Nanobody substitutions against a Pseudomonadota response regulatory domain-containing protein

Target sequence: MSARILIVDDEDIVVRSCLRILAGSDYAVDVARGGAEALEKINETAYDVLLVDIMMPLINGLEVLEHVKQTRPDSEVIILTGLSQSKTALRARELGAFAYLPKPFEPEEIRGLIAQALARRRAAGERPAP

Starting nanobody, numbered sequentially like the target: QVQLQESGGGLVQAGGSLRLSCAASGTTSRIYSAGWYRQAPGKERELVAGITNDGSTYYADSVKSRFTISRDNAKNTVYLQMNSLKPEDTAVYYCAAVIKGPGFTTYWGQGTQVTVSS

The predicted pose of the binder on its target:
Amino acid sequence: MSARILIVDDEDIVVRSCLRILAGSDYAVDVARGGAEALEKINETAYDVLLVDIMMPLINGLEVLEHVKQTRPDSEVIILTGLSQSKTALRARELGAFAYLPKPFEPEEIRGLIAQALARRRAAGERPAP
Amino acid sequence: QVQLQESGGGLVQAGGSLRLSCAASGTTSRIYSAGWYRQAPGKERELVAGITNDGSTYYADSVKSRFTISRDNAKNTVYLQMNSLKPEDTAVYYCAAVIKGPGFTTYWGQGTQVTVSS
């Protein structure tokens, strides 16, 4: 069964880059072009991993992260950011993000983080959570 | 259950003004954040203006200083004041509102046509 990935970013060039990076993988990949659309998709579908940009109008990436952890606690969230960032990284960690990845990123960084997030999910599903 | 009712669209000459309204009904929860999107024929839908829970606002560059978003929490309503309208502002305008309950839920209006004639 293919892992389901949601890409959340309002910038088309970033979305296209992520899709290109993941094209060789056996993932089911969906796209939301902003926080409002992301909330709709998250409510309809259980994603294994979400790639979520911080800076989006109306509903930012930290609010999407909060929503995911409240309604889909098994989903893992990787935060993408174009900013340096100590406050934002701390808040993402406090809200339960799996990882935090600055833009621009290398393809291997994204692929590696997704693989680690999926491995974490499988390990948690096989053993009682603490 | 939750419905957004948009109003205020129509035909106006260039340089004129319109005020769009978006009222949320079917809920006792206040709008958390809201925005106005527009879509012209052959174009993708774009966010034009937004207002967040803390009152912060966002405007697309093409409408800065001409459009103002505001909200009336007692009426659970969001407004878009559009001044100095140009023919390129012609589009269907959609309200989107996020309401916070156990999580966040986005609702959309059906759209209202704004037509600016030269």
């Amino acid at each position: 069964m293919s892992a389901r990935i949601l890409i959340v970013d309002d910038e088309d060039i970033v979305v296209r880059s992520c899709l290109r990076i993941l094209a060789g993988s056996d993932y089911a990949v969906d796209v939301a072009r902003g926080g409002a659309e992301a909330l709709e998709k998250i409510n309809e579908t259980a994603y294994d991993v979400l790639l979520v940009d911080i800076m989006m109008p109306l509903i930012n990436g930290l609010e999407v992260l909060e929503h995911v952890k409240q309604t889909r606690p098994d989903s893992e969230v990787i935060i993408l950011t174009g900013l340096s960032q100590s406050k934002t990284a701390l808040r993402a960690r406090e809200l339960g993000a799996f990882a935090y990845l600055p833009k621009p990123f290398e393809p291997e960084e994204i692929r590696g983080l997704i693989a680690q997030a999926l491995a974490r999910r499988r390990a948690a599903g096989e053993r009682p959570a603490p | 259950q939750v419905q957004l009712q948009e109003s205020g669209g129509g035909l106006v000459q260039a340089g004129g003004s319109l005020r769009l309204s978006c009222a949320a009904s079917g809920t006792t929860s206040r709008i958390y954040s809201a925005g106005w999107y527009r879509q012209a024929p052959g174009k993708e839908r774009e966010l034009v203006a937004g207002i967040t829970n803390d009152g912060s606002t966002y405007y697309a560059d093409s409408v800065k200083s001409r459009f103002t978003i505001s909200r009336d929490n007692a009426k659970n309503t969001v407004y878009l004041q559009m001044n100095s309208l140009k023919p390129e502002d012609t589009a269907v305008y959609y309200c989107a509102a996020v309401i916070k309950g156990p999580g966040f839920t986005t609702y959309w209006g059906q759209g209202t046509q704004v037509t600016v004639s030269s």

Every structure here is predicted, and every statement about binding is inferred from those models without measurement.

Mutant 1. T105R changes a CDR3 threonine that only grazes target Asn43. When it is introduced into the starting design, our reference, predicted binding holds steady. Arginine grazes Asn43 too, so its extra length and charge appear to find no use. The reference stays.

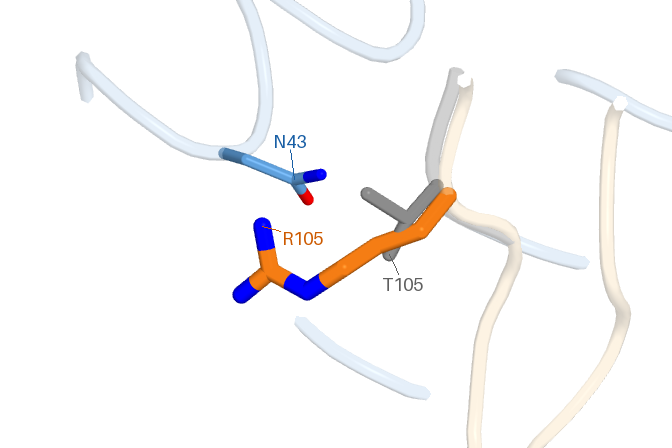
T105R beside target Asn43, with the old side chain gray, the new one orange and target residues blue. Throughout, dashed lines are the polar contacts of just the one model drawn; only those that persist from model to model count as bonds in the text.

Mutant 2. Y58L/G103I/F104P spans CDR2 and CDR3. Tyr58 rests on target Pro57, and Gly103 brushes target His67, Gln70 and Thr71. Phe104 packs against target Leu39, Ile59 and His67, its backbone hydrogen bonding to Asn43 and His67. Under these substitutions, predicted binding is far worse, with no reliable placement of the binder. Proline removes both an aromatic ring and a backbone NH, a plausible cause, though its share cannot be separated.

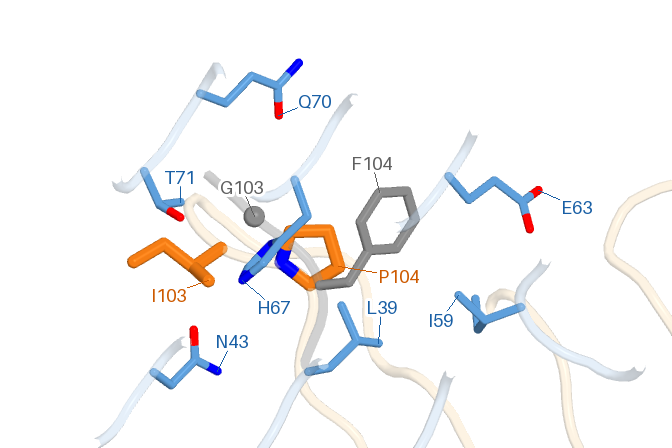
F104P and G103I overlaid on the reference pose, near target Leu39, Ile59, His67 and Gln70.

Mutant 3. S33M/Y58I/K100L replaces CDR1 Ser33, which hydrogen bonds to the backbone of target Leu58; Tyr58, on target Pro57; and CDR3 Lys100, which forms a salt bridge with target Glu66. If these are introduced, binding is expected to weaken. No dependable complex emerges. The greasy replacements can make neither polar interaction, which may explain the decline.

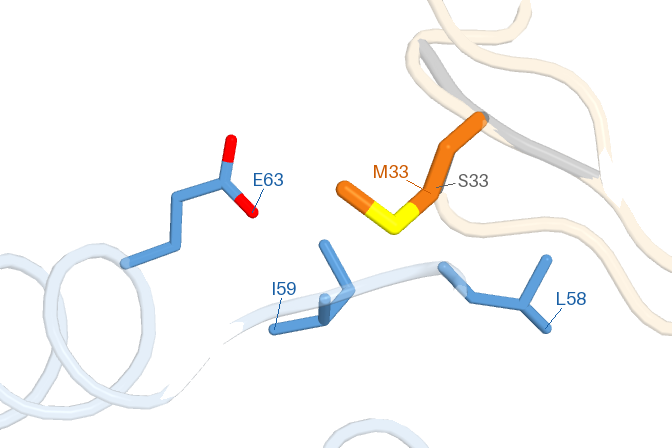
S33M overlaid on the reference pose, near target Leu58, Ile59 and Glu63.

Mutant 4. F104N alone replaces the binder ring lying against target Leu39, Ile59 and His67. This binder should bind far less avidly than the reference, according to the prediction, and its position is uncertain. Asparagine can still offer backbone hydrogen bonds, so the likely loss is the ring's cover over a largely hydrophobic patch.

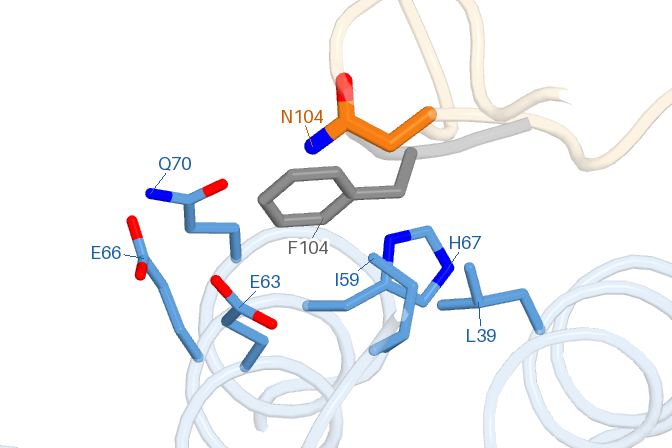
F104N overlaid on the reference pose, near target Leu39, Ile59 and His67.

Mutant 5. K100Y replaces the binder lysine paired with target Glu66. When it is introduced, modelled binding declines sharply and the docking becomes unreliable. Tyrosine cannot form the salt bridge, and its rigid ring may fit poorly where a flexible chain lay.

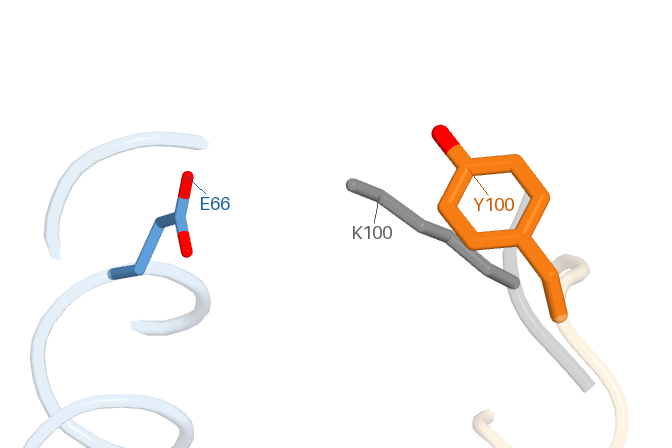
K100Y beside target Glu66.

Mutant 6. P102Y/F104Y/T105R lies wholly in CDR3. Pro102 skims target Gln70, Phe104 covers target Leu39, Ile59 and His67, and Thr105 grazes target Asn43. Under this combination, predicted binding is better, and it becomes the reference. Tyr102 packs on Gln70 and Thr71 and hydrogen bonds to the Gln70 backbone, while the backbone of binder Gly103 also bonds to Gln70. Tyr104 keeps the old packing, extends it to target Glu63 and Glu66, and hydrogen bonds to Glu66, though the backbone bond to Asn43 goes. Arg105 still only grazes Asn43. As T105R was neutral alone, the tyrosines probably supply the gain, but neither is isolated.

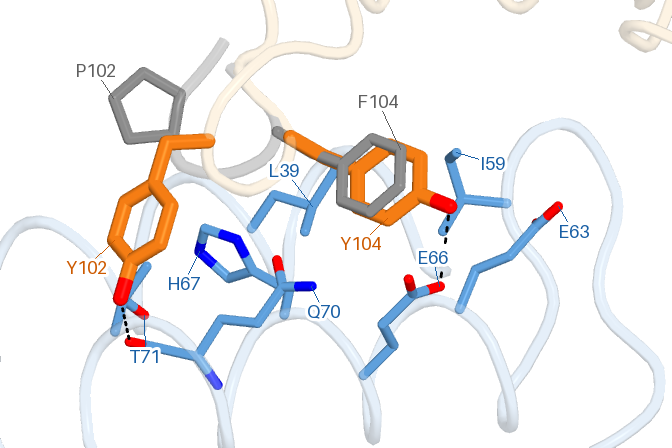
F104Y and P102Y near target Leu39, Ile59, Glu66, His67, Gln70 and Thr71.

Mutant 7. Y32I replaces a CDR1 tyrosine that packs on target Ile59 and Glu63 and hydrogen bonds to Glu63. If it is introduced, binding is predicted to weaken greatly, leaving no trustworthy pose. Isoleucine keeps hydrophobic character but lacks the reach and hydroxyl that apparently let tyrosine serve both neighbors.

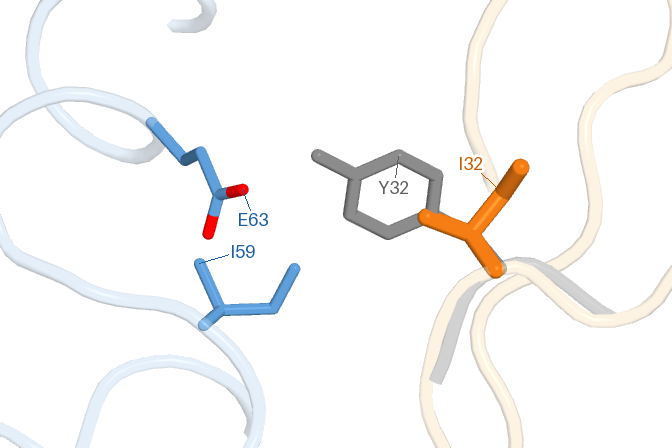
Y32I overlaid on the reference pose, near target Ile59 and Glu63.

Mutant 8. Y32I/V98I/K100R changes Tyr32 again, along with CDR3 Val98, which packs on target Leu39 and Ile59, and Lys100, now only lightly touching target Glu66. This binder is expected to bind far less avidly than the reference, and it cannot be placed with confidence. Y32I alone does as much, so we learn only that the other, conservative substitutions do not rescue it.

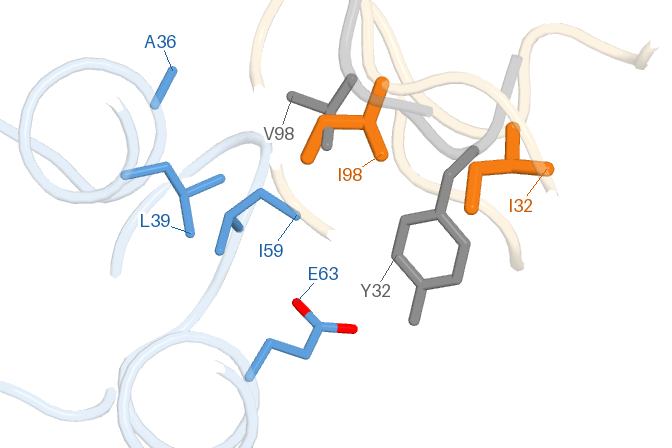
V98I and Y32I overlaid on the reference pose, near target Ala36, Leu39, Ile59 and Glu63.

Mutant 9. T52Y replaces a CDR2 threonine that packs on target Leu58. When it is introduced, computed binding improves, and this mutant becomes the reference. Tyr52 lies along target Leu58, Ile59 and Asn60 and hydrogen bonds to the Met56 backbone. A long aromatic with a polar tip seems well suited to this loop, which offers both greasy side chains and accessible backbone. The pose shifts as well. Binder Tyr58 gains a hydrogen bond to the Leu58 backbone, Val98 packs on Leu58, and Tyr104 reaches target Ala36. Framework Tyr37 and Leu47 stop packing on Leu58, and Tyr32 loses its packing on Glu63 while keeping the hydrogen bond.

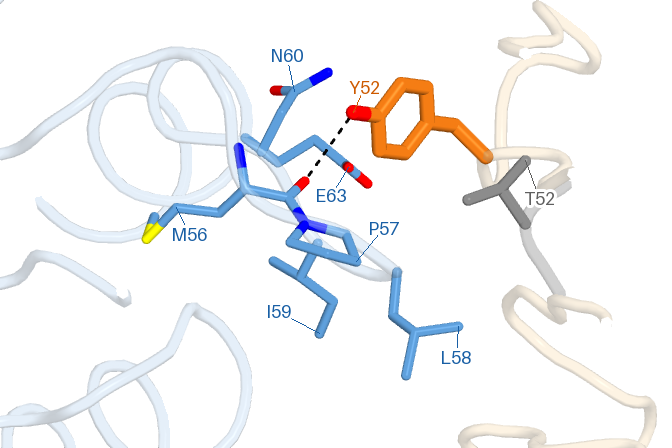
T52Y beside target Met56, Pro57, Leu58, Ile59, Asn60 and Glu63.

Mutant 10. Y32H/S33T/Y52T alters Tyr32, which engages target Ile59 and Glu63; Ser33, which packs on target Leu58 and bonds to its backbone; and Tyr52, which spans the Met56 to Asn60 loop. Under these substitutions, predicted binding is far worse, and no clear binding mode remains. Restoring Thr52 undoes the preceding gain, but earlier references dock with that threonine, so the CDR1 changes probably contribute.

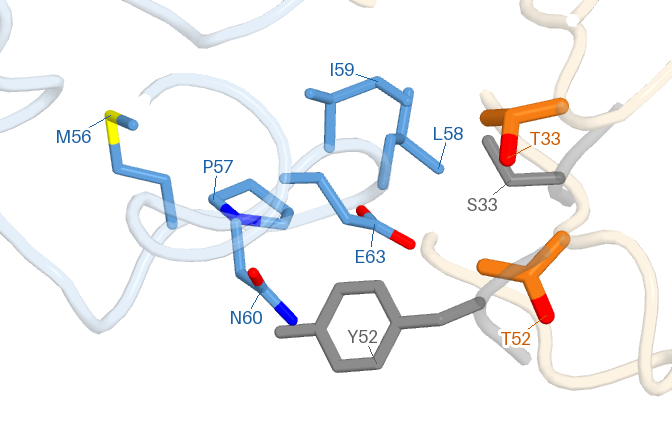
Y52T and S33T near target Met56, Leu58, Ile59, Asn60 and Glu63.

Mutant 11. A34W/Y58V/Y104L changes CDR1 Ala34, in slight contact with target Leu58, and Tyr58, which engages target Pro57 and the Leu58 backbone. Tyr104 now packs on target Ala36, Leu39 and Ile59, with a backbone hydrogen bond to Glu40. If these are introduced, binding is expected to weaken severely. The model finds no convincing pose. Lost aromatic surface and crowding by tryptophan are both plausible causes.

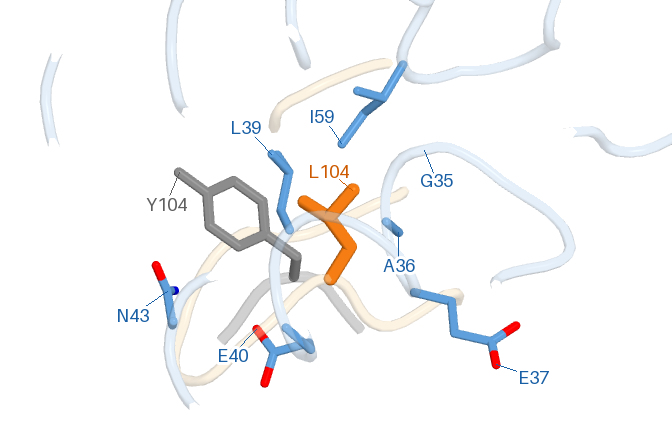
Y104L overlaid on the reference pose, near target Ala36, Leu39, Glu40 and Ile59.

Mutant 12. Y32L/V98S/G103M replaces Tyr32, against target Ile59 and Glu63; Val98, against target Leu58 and Ile59; and Gly103, which now brushes target Glu40. The resulting binder should, by prediction, bind much less avidly than the reference, and its placement is unresolved. Leucine cannot hydrogen bond to Glu63, serine puts a polar group against hydrophobic residues, and methionine may restrict the loop. Any of these could contribute.

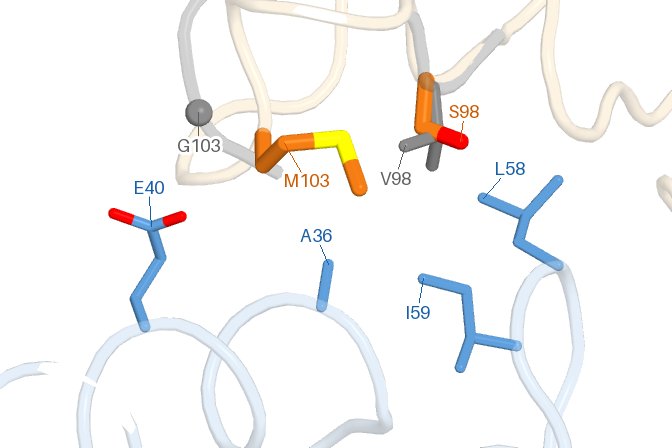
V98S and G103M overlaid on the reference pose, near target Ala36, Glu40, Leu58 and Ile59.

Mutant 13. S33E replaces the binder serine that nestles against target Leu58 and bonds to its backbone. When it is introduced, predicted binding falls steeply, without a credible pose. Glutamate is probably too long for this close contact, and its charge may be unwelcome near Leu58 and the acidic target Glu63.

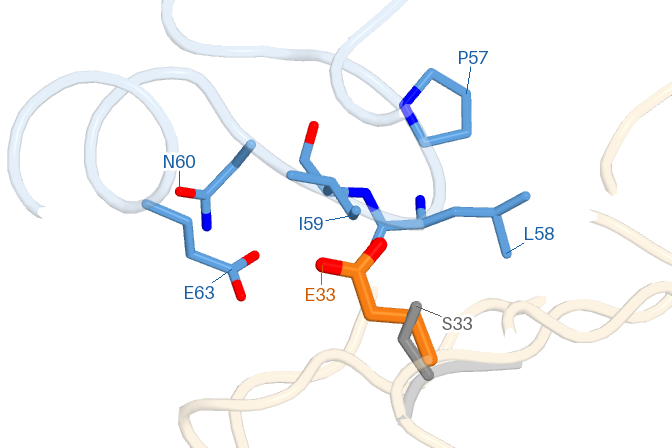
S33E overlaid on the reference pose, near target Pro57, Leu58, Ile59, Asn60 and Glu63.

Mutant 14. Y32H/A34Y/G103T changes Tyr32, on target Ile59 and Glu63, plus Ala34 and Gly103, which graze target Leu58 and Glu40 respectively. Under these substitutions, modelled binding is far worse. His32 keeps the Glu63 hydrogen bond but not the Ile59 packing, Tyr34 only grazes Leu58, and Thr103 packs on target Thr71. The pose shifts, returning binder Tyr37 and Leu47 to Leu58. Ser33 loses its bond to the Leu58 backbone, while Tyr52 trades its Met56 bond for one to that backbone and leaves Asn60. This suggests that the Glu63 bond cannot make up for a disturbed hold on the target loop.

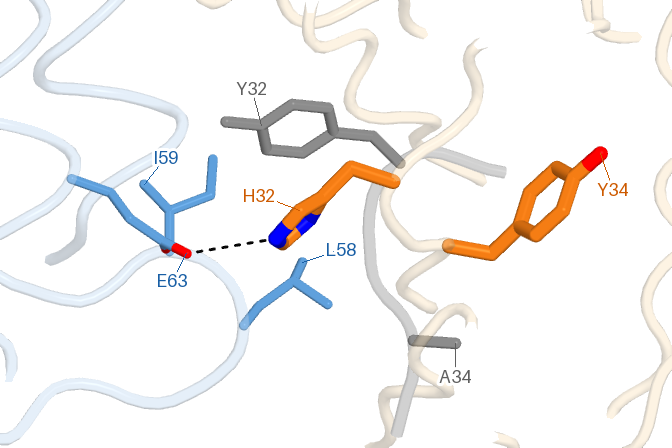
Y32H and A34Y near target Leu58, Ile59 and Glu63.

Mutant 15. A96G removes a methyl group at the base of CDR3 that makes only marginal contact with target Leu58. If it is introduced, binding is predicted to weaken greatly. Gly96 remains marginal and binder Thr106 gains packing on Leu58, but Tyr32 and Val98 come off target Ile59, and Tyr104 loses its backbone bond to Glu40. Alanine's own contact does not explain this; it may instead brace CDR3.

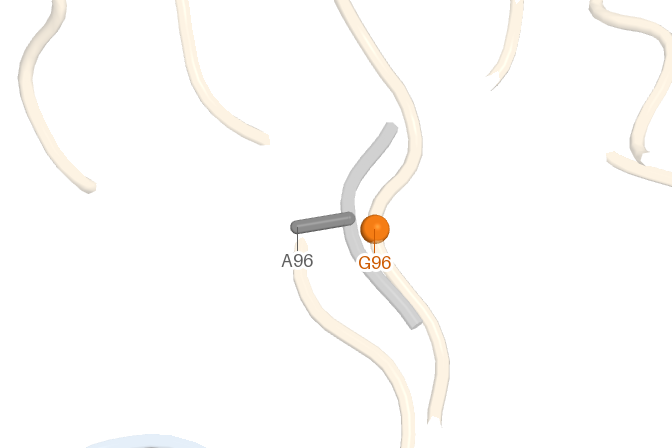
A96G, with no target residue close enough to be drawn.

Mutant 16. A34L enlarges the CDR1 alanine that just meets target Leu58. This binder is expected to bind far less avidly than the reference, with no secure pose. So light a contact says little about the cause, but tryptophan and tyrosine here also appear in much poorer mutants, suggesting there is little room.

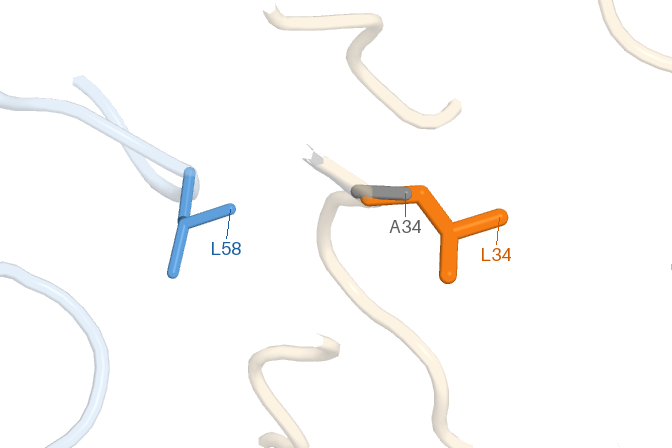
A34L overlaid on the reference pose, beside target Leu58.

The best design is mutant 9, which carries T52Y/P102Y/F104Y/T105R. It is predicted to bind far better than the start, with moderate confidence in its interface.

Final sequence: QVQLQESGGGLVQAGGSLRLSCAASGTTSRIYSAGWYRQAPGKERELVAGIYNDGSTYYADSVKSRFTISRDNAKNTVYLQMNSLKPEDTAVYYCAAVIKGYGYRTYWGQGTQVTVSS

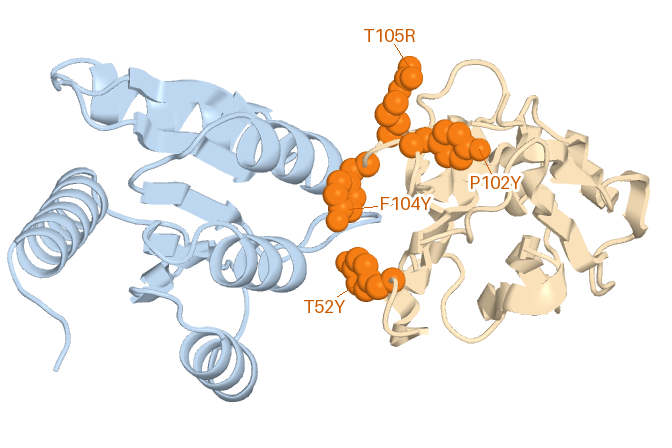
The whole final complex, with the target pale blue, the binder pale orange and side chains that differ from the start as orange spheres.

The predictions favor a binder that wraps the target's Met56 to Asn60 loop, covering Pro57, Leu58 and Ile59 while hydrogen bonding to the backbone. Tyr52 and small, polar Ser33 combine packing with such bonds. Tyr58 does too, and Val98 and framework Leu47 add hydrophobic cover, although none of these three is tested alone. On the neighboring helices, the models favor tyrosine at binder position 32, bridging Ile59 and Glu63, and an aromatic at 104 over Ala36, Leu39 and Ile59. Tyr102 and Arg105 make no substantial contact in the final pose, so their value there is uncertain.

The predictions argue against replacing the interface aromatics with aliphatic or small polar residues, putting glutamate at 33, enlarging Ala34 or trimming Ala96 to glycine. Tyrosine at 100 also fares badly in the starting pose, so added aromatics appear to help only where the target offers a surface to lie on and a polar partner within reach.